Design review of a minibinder against a Pseudomonadota 2Fe-2S iron-sulfur cluster-binding protein

Target sequence: PAPVAPDAPPAHMASLIVDGKRREVPVAEGEAIVDAALRAGLDLPFACKGGMCSTCRAKVVEGTVEMAVNYALEPWELKAGYVLTCQARPTSSTVVIDYDQV

Starting binder sequence: SKKEKIVKKFIKELLKLLDKYGLKKLKKLLKKIARSLKFYVKEGKEFEFAELIFIVMSRYLKDPKARKEFYKIERRTWKELKRAERQ

Predicted complex (target, then binder):
């Protein structure tokens, strides 16, 4: 289909590191990273999608995100840069997310 | 089934982990949950059973070293289950 002309600032761009490969995924304003990746056809780890488990956990290496909820990650994990990508929305224009650092 | 074998391996690995860290109360809970596996297998819901365990471990496993070991087991188990699901 033809591209849709944007009426607002461009969507965020997530660079996802999975199994040693880097993949670029556009993330809509307000969209969780895991959902954008699934829509793009990537098979990323998740289970509950509710912030209750750590399966979707990944490390933010560049950029910033905001999580809607977090019931699974401990404060020291957040301090180390980990987020639940099923709940995380980018707050910077680009983010780099590393799924290979468990 | 292939998925059943994967989940049994997952439970065994977690029980060893909990023994290593002396987490008797959580080990007892995991054993109790594990008794339900045959019901989930009968319904083809091995992934949902693993999801339950992912949630329980994420909520109750507090030791940082144990959590890091759990995450490696969790990610591997997820990958194995997803690969088996496609087959």
């Amino acid at each position: 289909p033809a591209p849709v002309a944007p009426d607002a600032p461009p969507a965020h761009m997530a660079s996802l590191i999975v199994d040693g490969k880097r993949r670029e995924v556009p993330v809509a304003e307000g969209e969780a990273i895991v959902d954008a990746a699934l829509r793009a056809g990537l098979d990323l780890p998740f289970a509950c999608k509710g912030g209750m488990c750590s399966t979707c956990r990944a490390k933010v290496v560049e950029g910033t995100v905001e999580m809607a909820v977090n019931y699974a990650l401990e404060p020291w994990e957040l301090k180390a840069g980990y987020v639940l990508t099923c709940q995380a929305r980018p707050t910077s224009s680009t983010v780099v997310i590393d799924y290979d650092q468990v | 089934s292939k998925k059943e074998k994967i989940v049994k391996k997952f439970i065994k690995e977690l029980l060893k982990l909990l023994d290593k860290y002396g987490l008797k109360k959580l080990k007892k809970l995991l054993k109790k949950i594990a008794r339900s596996l045959k019901f989930y297998v009968k319904e083809g819901k091995e992934f949902e059973f693993a999801e339950l365990i992912f949630i329980v471990m994420s909520r109750y496993l507090k030791d940082p070293k144990a959590r890091k070991e759990f995450y490696k087991i969790e990610r591997r188990t997820w990958k194995e289950l997803k690969r088996a699901e496609r087959q």

All structures and binding effects described here are computed predictions, and none has been measured.

Candidate 1. The predicted binding call for E51F is no change. In binder helix 3, Phe51 lies against target Ala47 and Cys48 just as Glu51 does, while binder Phe47 and Phe54 lose touch with target Ala47. The ring reaches no new partner, so its added hydrophobic surface seems to buy little. The starting design remains the baseline.

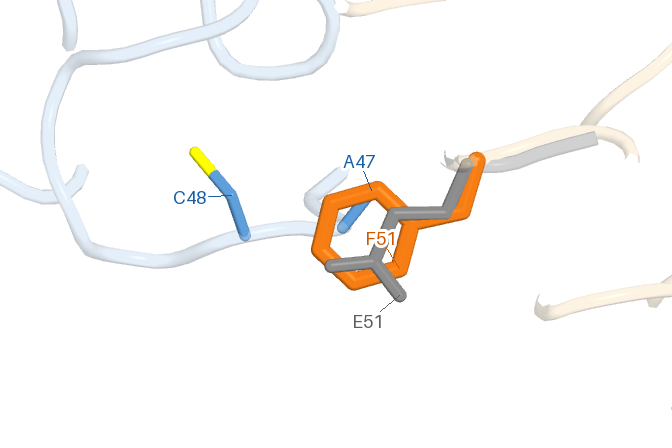
E51F beside target Ala47 and Cys48, with the old side chain in gray, the new one in orange and target residues in blue. Dashes in these pictures mark polar contacts in a single prediction; the text counts only contacts that most of the models share.

Candidate 2. For binding to the target, R67D is predicted to be detrimental. Arg67, in binder helix 4, hydrogen-bonds to the backbone of target Ala72, rests against target Glu74 and forms a salt bridge with target Glu77. With Asp67, the complex cannot be modelled reliably. A short, negative side chain is probably a poor match for this acidic patch, and the mutation is dropped.

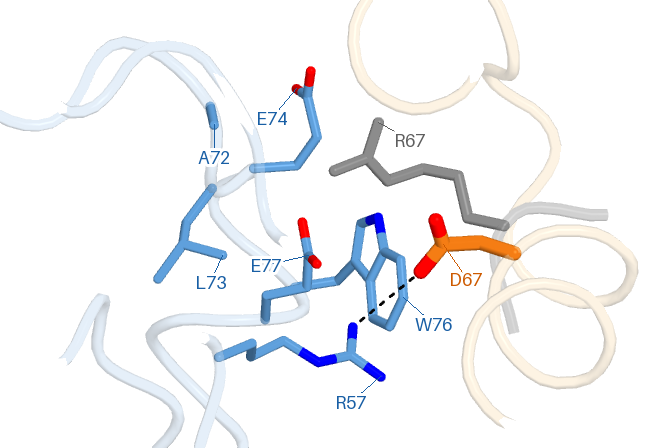
R67D with target Ala72, Glu74, Trp76 and Glu77.

Candidate 3. The F54W mutation boosts predicted affinity for the target. Phe54, in binder helix 3, touches target Ala47 and Thr55, whereas Trp54 keeps only Ala47. Elsewhere, binder Ser58 gains contact with target Ala72 and binder Arg75 loses target Val102. The larger ring may settle the helix slightly differently, but these contacts do not clearly explain the result. F54W enters the baseline.

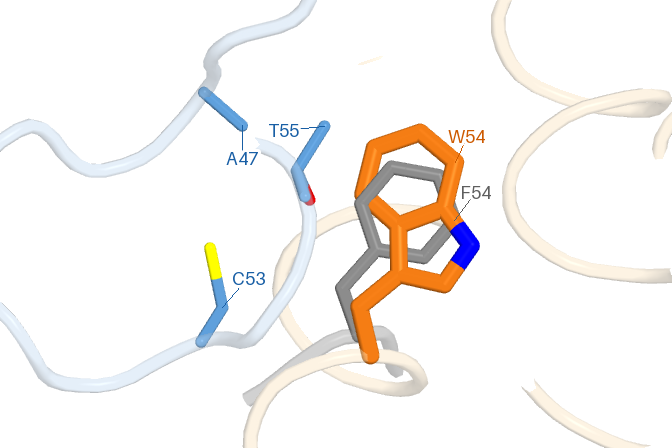
F54W with target Ala47, Cys53 and Thr55.

Candidate 4. The computed binding call for E43N/E74R is a large loss, and no dependable binding arrangement emerges. Glu43, in binder helix 2, has no lasting contact with the target. Binder Glu74, in helix 4, sits against target Ser54 and Thr55, hydrogen-bonding to Ser54 and to the backbone of Thr55. Arginine may be too long for that close polar fit, although the pair does not isolate its effect. Neither mutation is kept.

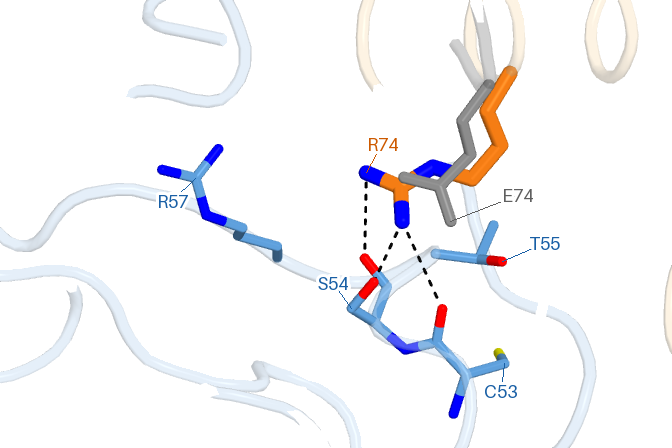
E74R with target Cys53, Ser54, Thr55 and Arg57.

Candidate 5. For binding to the target, I55K is expected to be neutral. Ile55, in binder helix 3, covers target Met52 and Cys53, while Lys55 reaches only Met52. The hydrocarbon stem of lysine can plausibly stand in for part of the isoleucine surface. The baseline keeps Ile55.

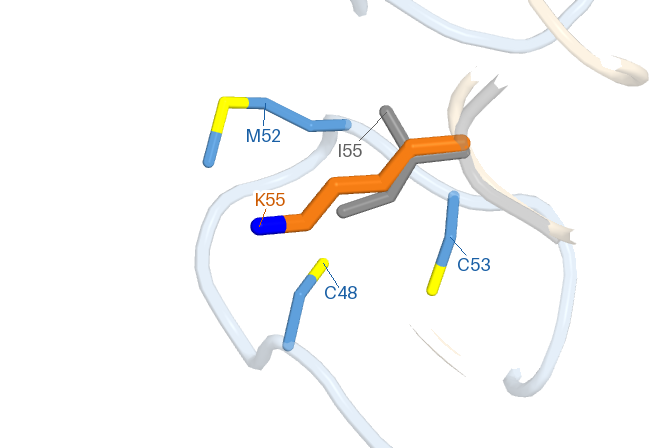
I55K with target Cys48, Met52 and Cys53.

Candidate 6. The K62Q/F70W pair compromises predicted affinity for the target and leaves the binder's placement uncertain. Lys62, in the binder loop between helices 3 and 4, forms a salt bridge with target Glu74 that neutral glutamine cannot reproduce. Phe70, in binder helix 4, only grazes target Ser54, and tryptophan adds bulk there. Either the lost charge or crowding could be responsible, and both mutations are discarded.

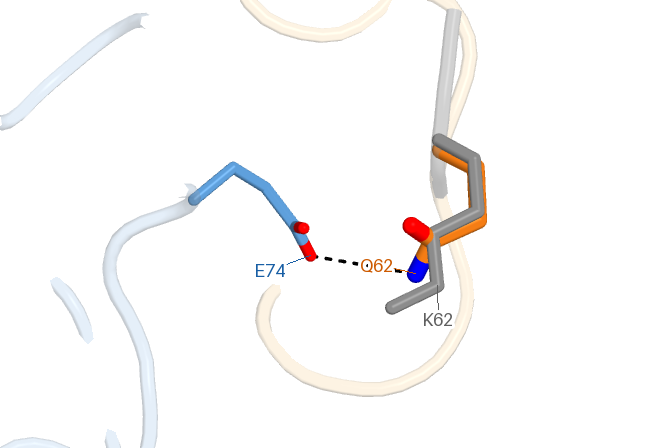
K62Q with target Glu74.

Candidate 7. The predicted binding call for I55Y/R67Y is a large loss, with no trustworthy model of the complex. Binder Tyr55 puts a broad ring where isoleucine meets target Met52 and Cys53. Binder Tyr67 lacks the charge that arginine uses to pair with target Glu77. Harm at position 67 would be consistent with R67D, but Tyr55 may also contribute. The baseline stays as it is.

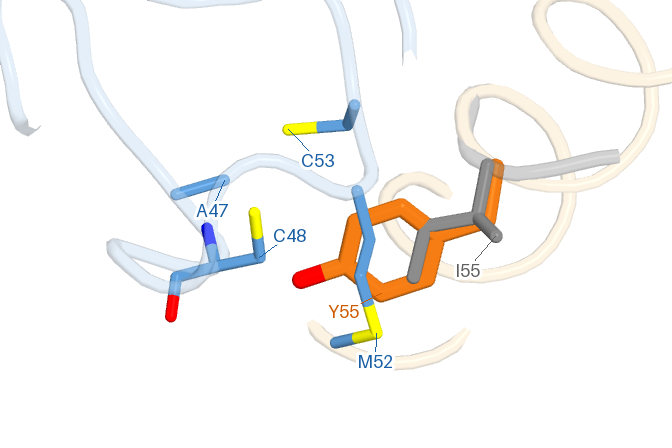
I55Y, laid onto the earlier design's pose, with target Ala47, Cys48, Met52 and Cys53.

Candidate 8. For binding to the target, E74Q is predicted to be strongly beneficial. Binder Glu74 hydrogen-bonds to target Ser54 and the Thr55 backbone. Gln74 stays against Ser54 but bonds to the target's Cys53 backbone and to Thr55. Binder Ser58 also moves its backbone-directed hydrogen bond from target Ser54 to Cys53. Glutamine has nearly the shape of glutamate, yet it can donate a hydrogen bond to a backbone carbonyl and carries no charge to bury. That combination likely suits this loop, and E74Q joins the baseline.

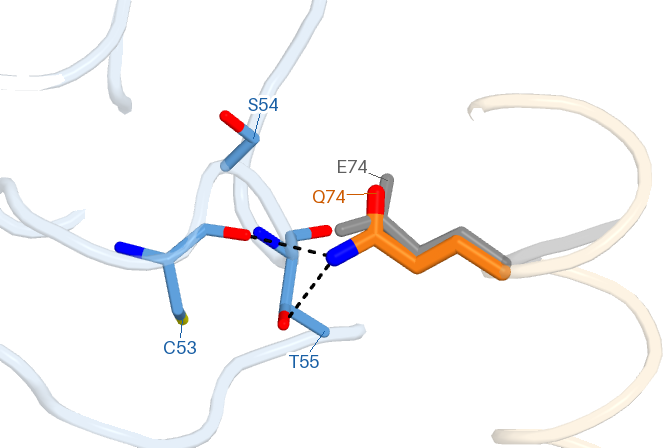
E74Q with target Cys53, Ser54 and Thr55.

Candidate 9. The K68R mutation compromises predicted affinity for the target. Lysine and arginine at this position in binder helix 4 both merely brush target Val102. The visible difference is that binder Gln74 no longer rests against target Ser54. That may reflect a small shift of the helix, but the local contacts offer no explanation. Lys68 stays.

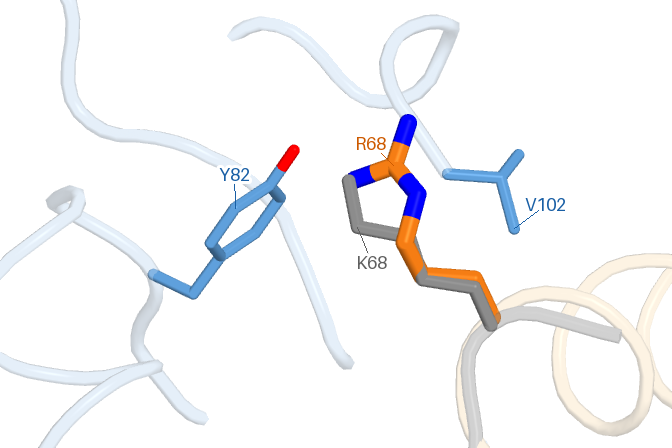
K68R with target Tyr82 and Val102.

Candidate 10. The computed binding call for R67I is a large loss. Binder Ile67 touches target Trp76 but gives up arginine's hydrogen bond to the Ala72 backbone, its contact with target Glu74 and its salt bridge with Glu77. Binder Gln74 rearranges its contacts with target Ser54 and Thr55, and binder Arg75 loses its bond to the Thr55 backbone. Together with the aspartate and tyrosine variants, this suggests that the site needs a long, positive hydrogen-bond donor. Arg67 is retained.

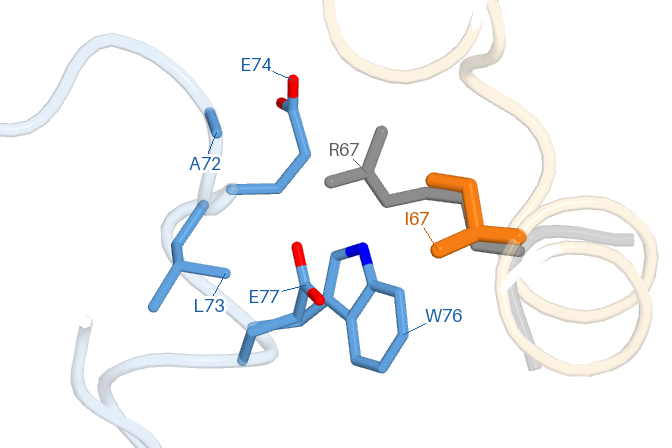
R67I with target Ala72, Glu74, Trp76 and Glu77.

Candidate 11. For binding to the target, K31E/E51T is expected to be beneficial. Position 31, in binder helix 2, stays clear of the target with either residue. Binder Thr51 keeps the contacts that glutamate makes with target Ala47 and Cys48. A compact, uncharged side chain may suit these small residues, since the uncharged but bulky Phe51 brings no predicted gain. Still, the contacts are unchanged and neither mutation is tested alone, so the credit cannot be assigned. Both pass into the baseline.

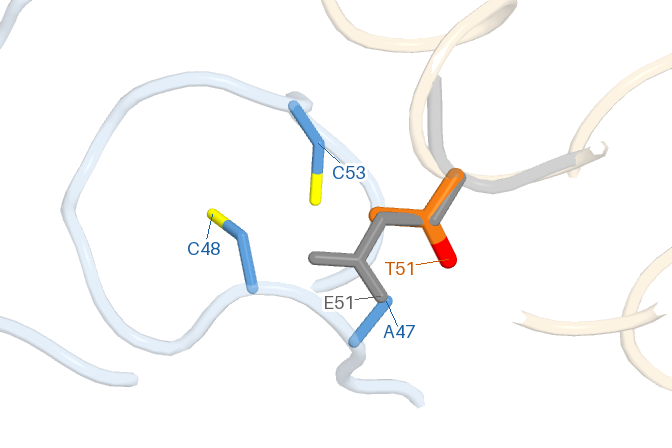
E51T with target Ala47, Cys48 and Cys53.

Candidate 12. The E46A mutation spares predicted affinity for the target. Although position 46 belongs to binder helix 3, neither glutamate nor alanine there engages the target consistently. Removing this charge appears to matter little, and the baseline keeps Glu46.

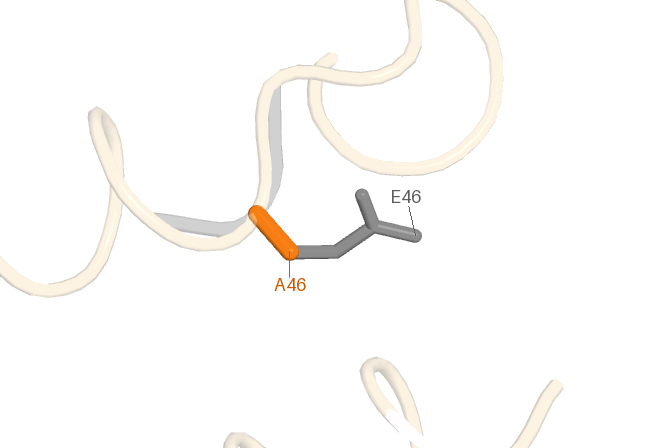
E46A, with no target residue near enough to be drawn.

Candidate 13. The predicted binding call for Y71I/Q74M is a large loss. Tyr71, in binder helix 4, lies across target Ser54, Arg57 and Glu77 and hydrogen-bonds to Glu77. Ile71 keeps Arg57 and picks up target Val102, but has no hydroxyl for that bond. Binder Met74 touches target Ser54 and Thr55 without glutamine's bonds to Cys53 and Thr55. Binder Arg67 gains target Trp76, while binder Ser58 loses target Ala72. Nonpolar contact apparently cannot replace the hydrogen bonds, though each mutation's share is unknown. Neither is carried forward.

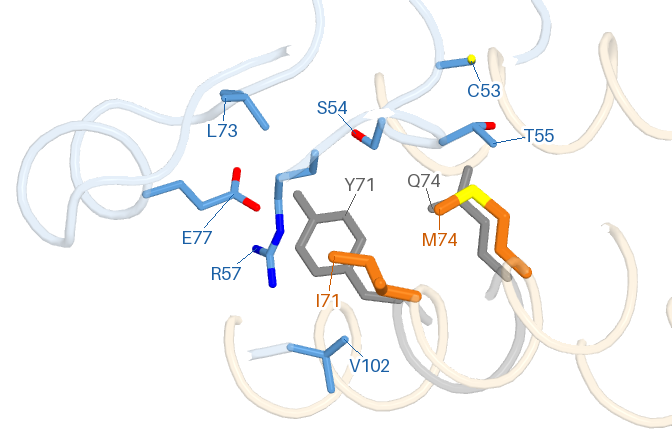
Y71I/Q74M with target Cys53, Ser54, Thr55, Arg57, Glu77 and Val102.

Candidate 14. For binding to the target, K12R is predicted to be neutral. The mutation preserves a positive charge in binder helix 1, away from the interface. Binder Arg67 and Lys68 settle against target Glu77 and Val102, respectively, without an evident benefit. The baseline is unchanged.

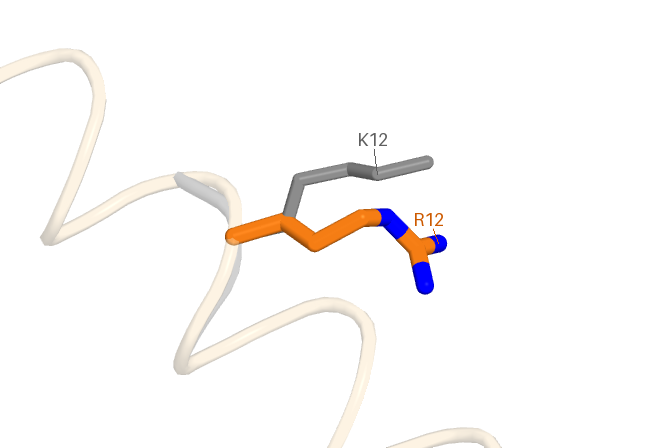
K12R, with no target residue within drawing range.

Candidate 15. The K45L/K68R pair spares expected affinity for the target. Position 45, in binder helix 3, makes no persistent target contact before or after, and binder Arg68 skims target Val102 as lysine does. The predicted loss from K68R alone does not recur. Leu45 or the newer baseline might offset it, but the contacts do not say. The pair is set aside.

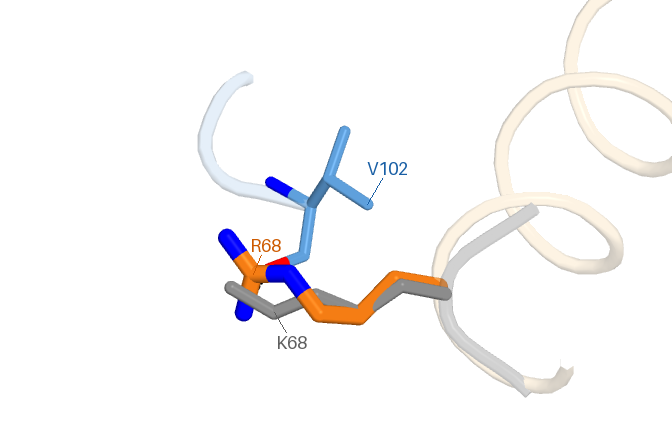
K68R with target Val102.

Candidate 16. The computed binding call for L23D/K32E is no change. Position 23, in a binder loop, and position 32, in binder helix 2, both remain off the interface, and the only addition is closer contact between binder Arg67 and target Glu77. Extra negative charge seems tolerated at these sites. Neither mutation is adopted.

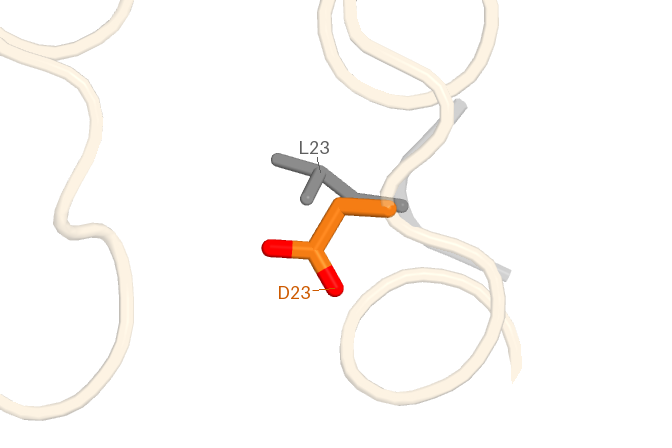
L23D, with no target residue close enough to appear.

The best design is candidate 11, which carries K31E/E51T/F54W/E74Q. It is predicted to bind far better than the starting design, and its interface is modelled with confidence.

Final binder sequence: SKKEKIVKKFIKELLKLLDKYGLKKLKKLLEKIARSLKFYVKEGKEFEFATLIWIVMSRYLKDPKARKEFYKIQRRTWKELKRAERQ

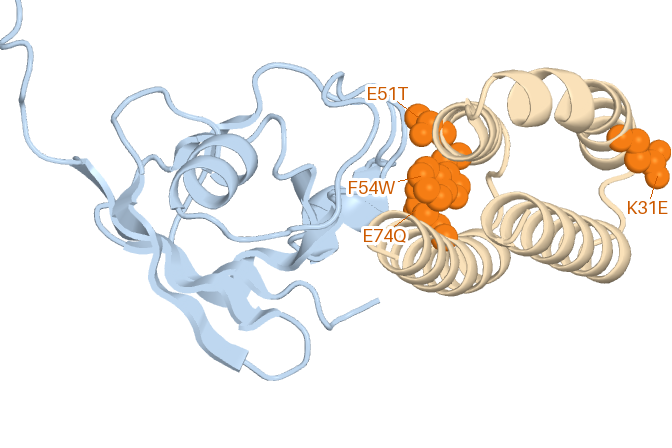
The whole final complex, with the target in pale blue, the binder in pale orange and the side chains that differ from the start as orange spheres.

The predictions favor a binder that meets the target's Cys53–Thr55 loop with well-fitted hydrogen bonds. Neutral, polar glutamine at binder position 74 gives the largest predicted gain from a single mutation, and binder Ser58 bonds to the same loop. At the target's acidic Glu74 and Glu77, they favor Arg67 most clearly, with Lys62 and the hydroxyl-bearing Tyr71 supported by paired mutations only.

Along the target's Ala47, Cys48 and Met52, they favor tryptophan at binder position 54. Position 51 is more permissive, with threonine part of a favorable pair, and position 55 accepts isoleucine or lysine. Other binder residues hold the modelled interface but are never mutated. Arg75 bonds to the backbone of target Thr55, Arg57 and Tyr99, and Trp78 lies over target Leu44, Pro45 and Thr55 while bonding to the Phe46 backbone. Lys79 and Arg86 form salt bridges with target Asp19 and Asp43, respectively.

The predictions argue against acidic or hydrophobic replacements for binder Arg67 and, less directly, against arginine or methionine at position 74 and the loss of polar groups at positions 62 and 71. Mutations confined to sites away from the interface make little predicted difference.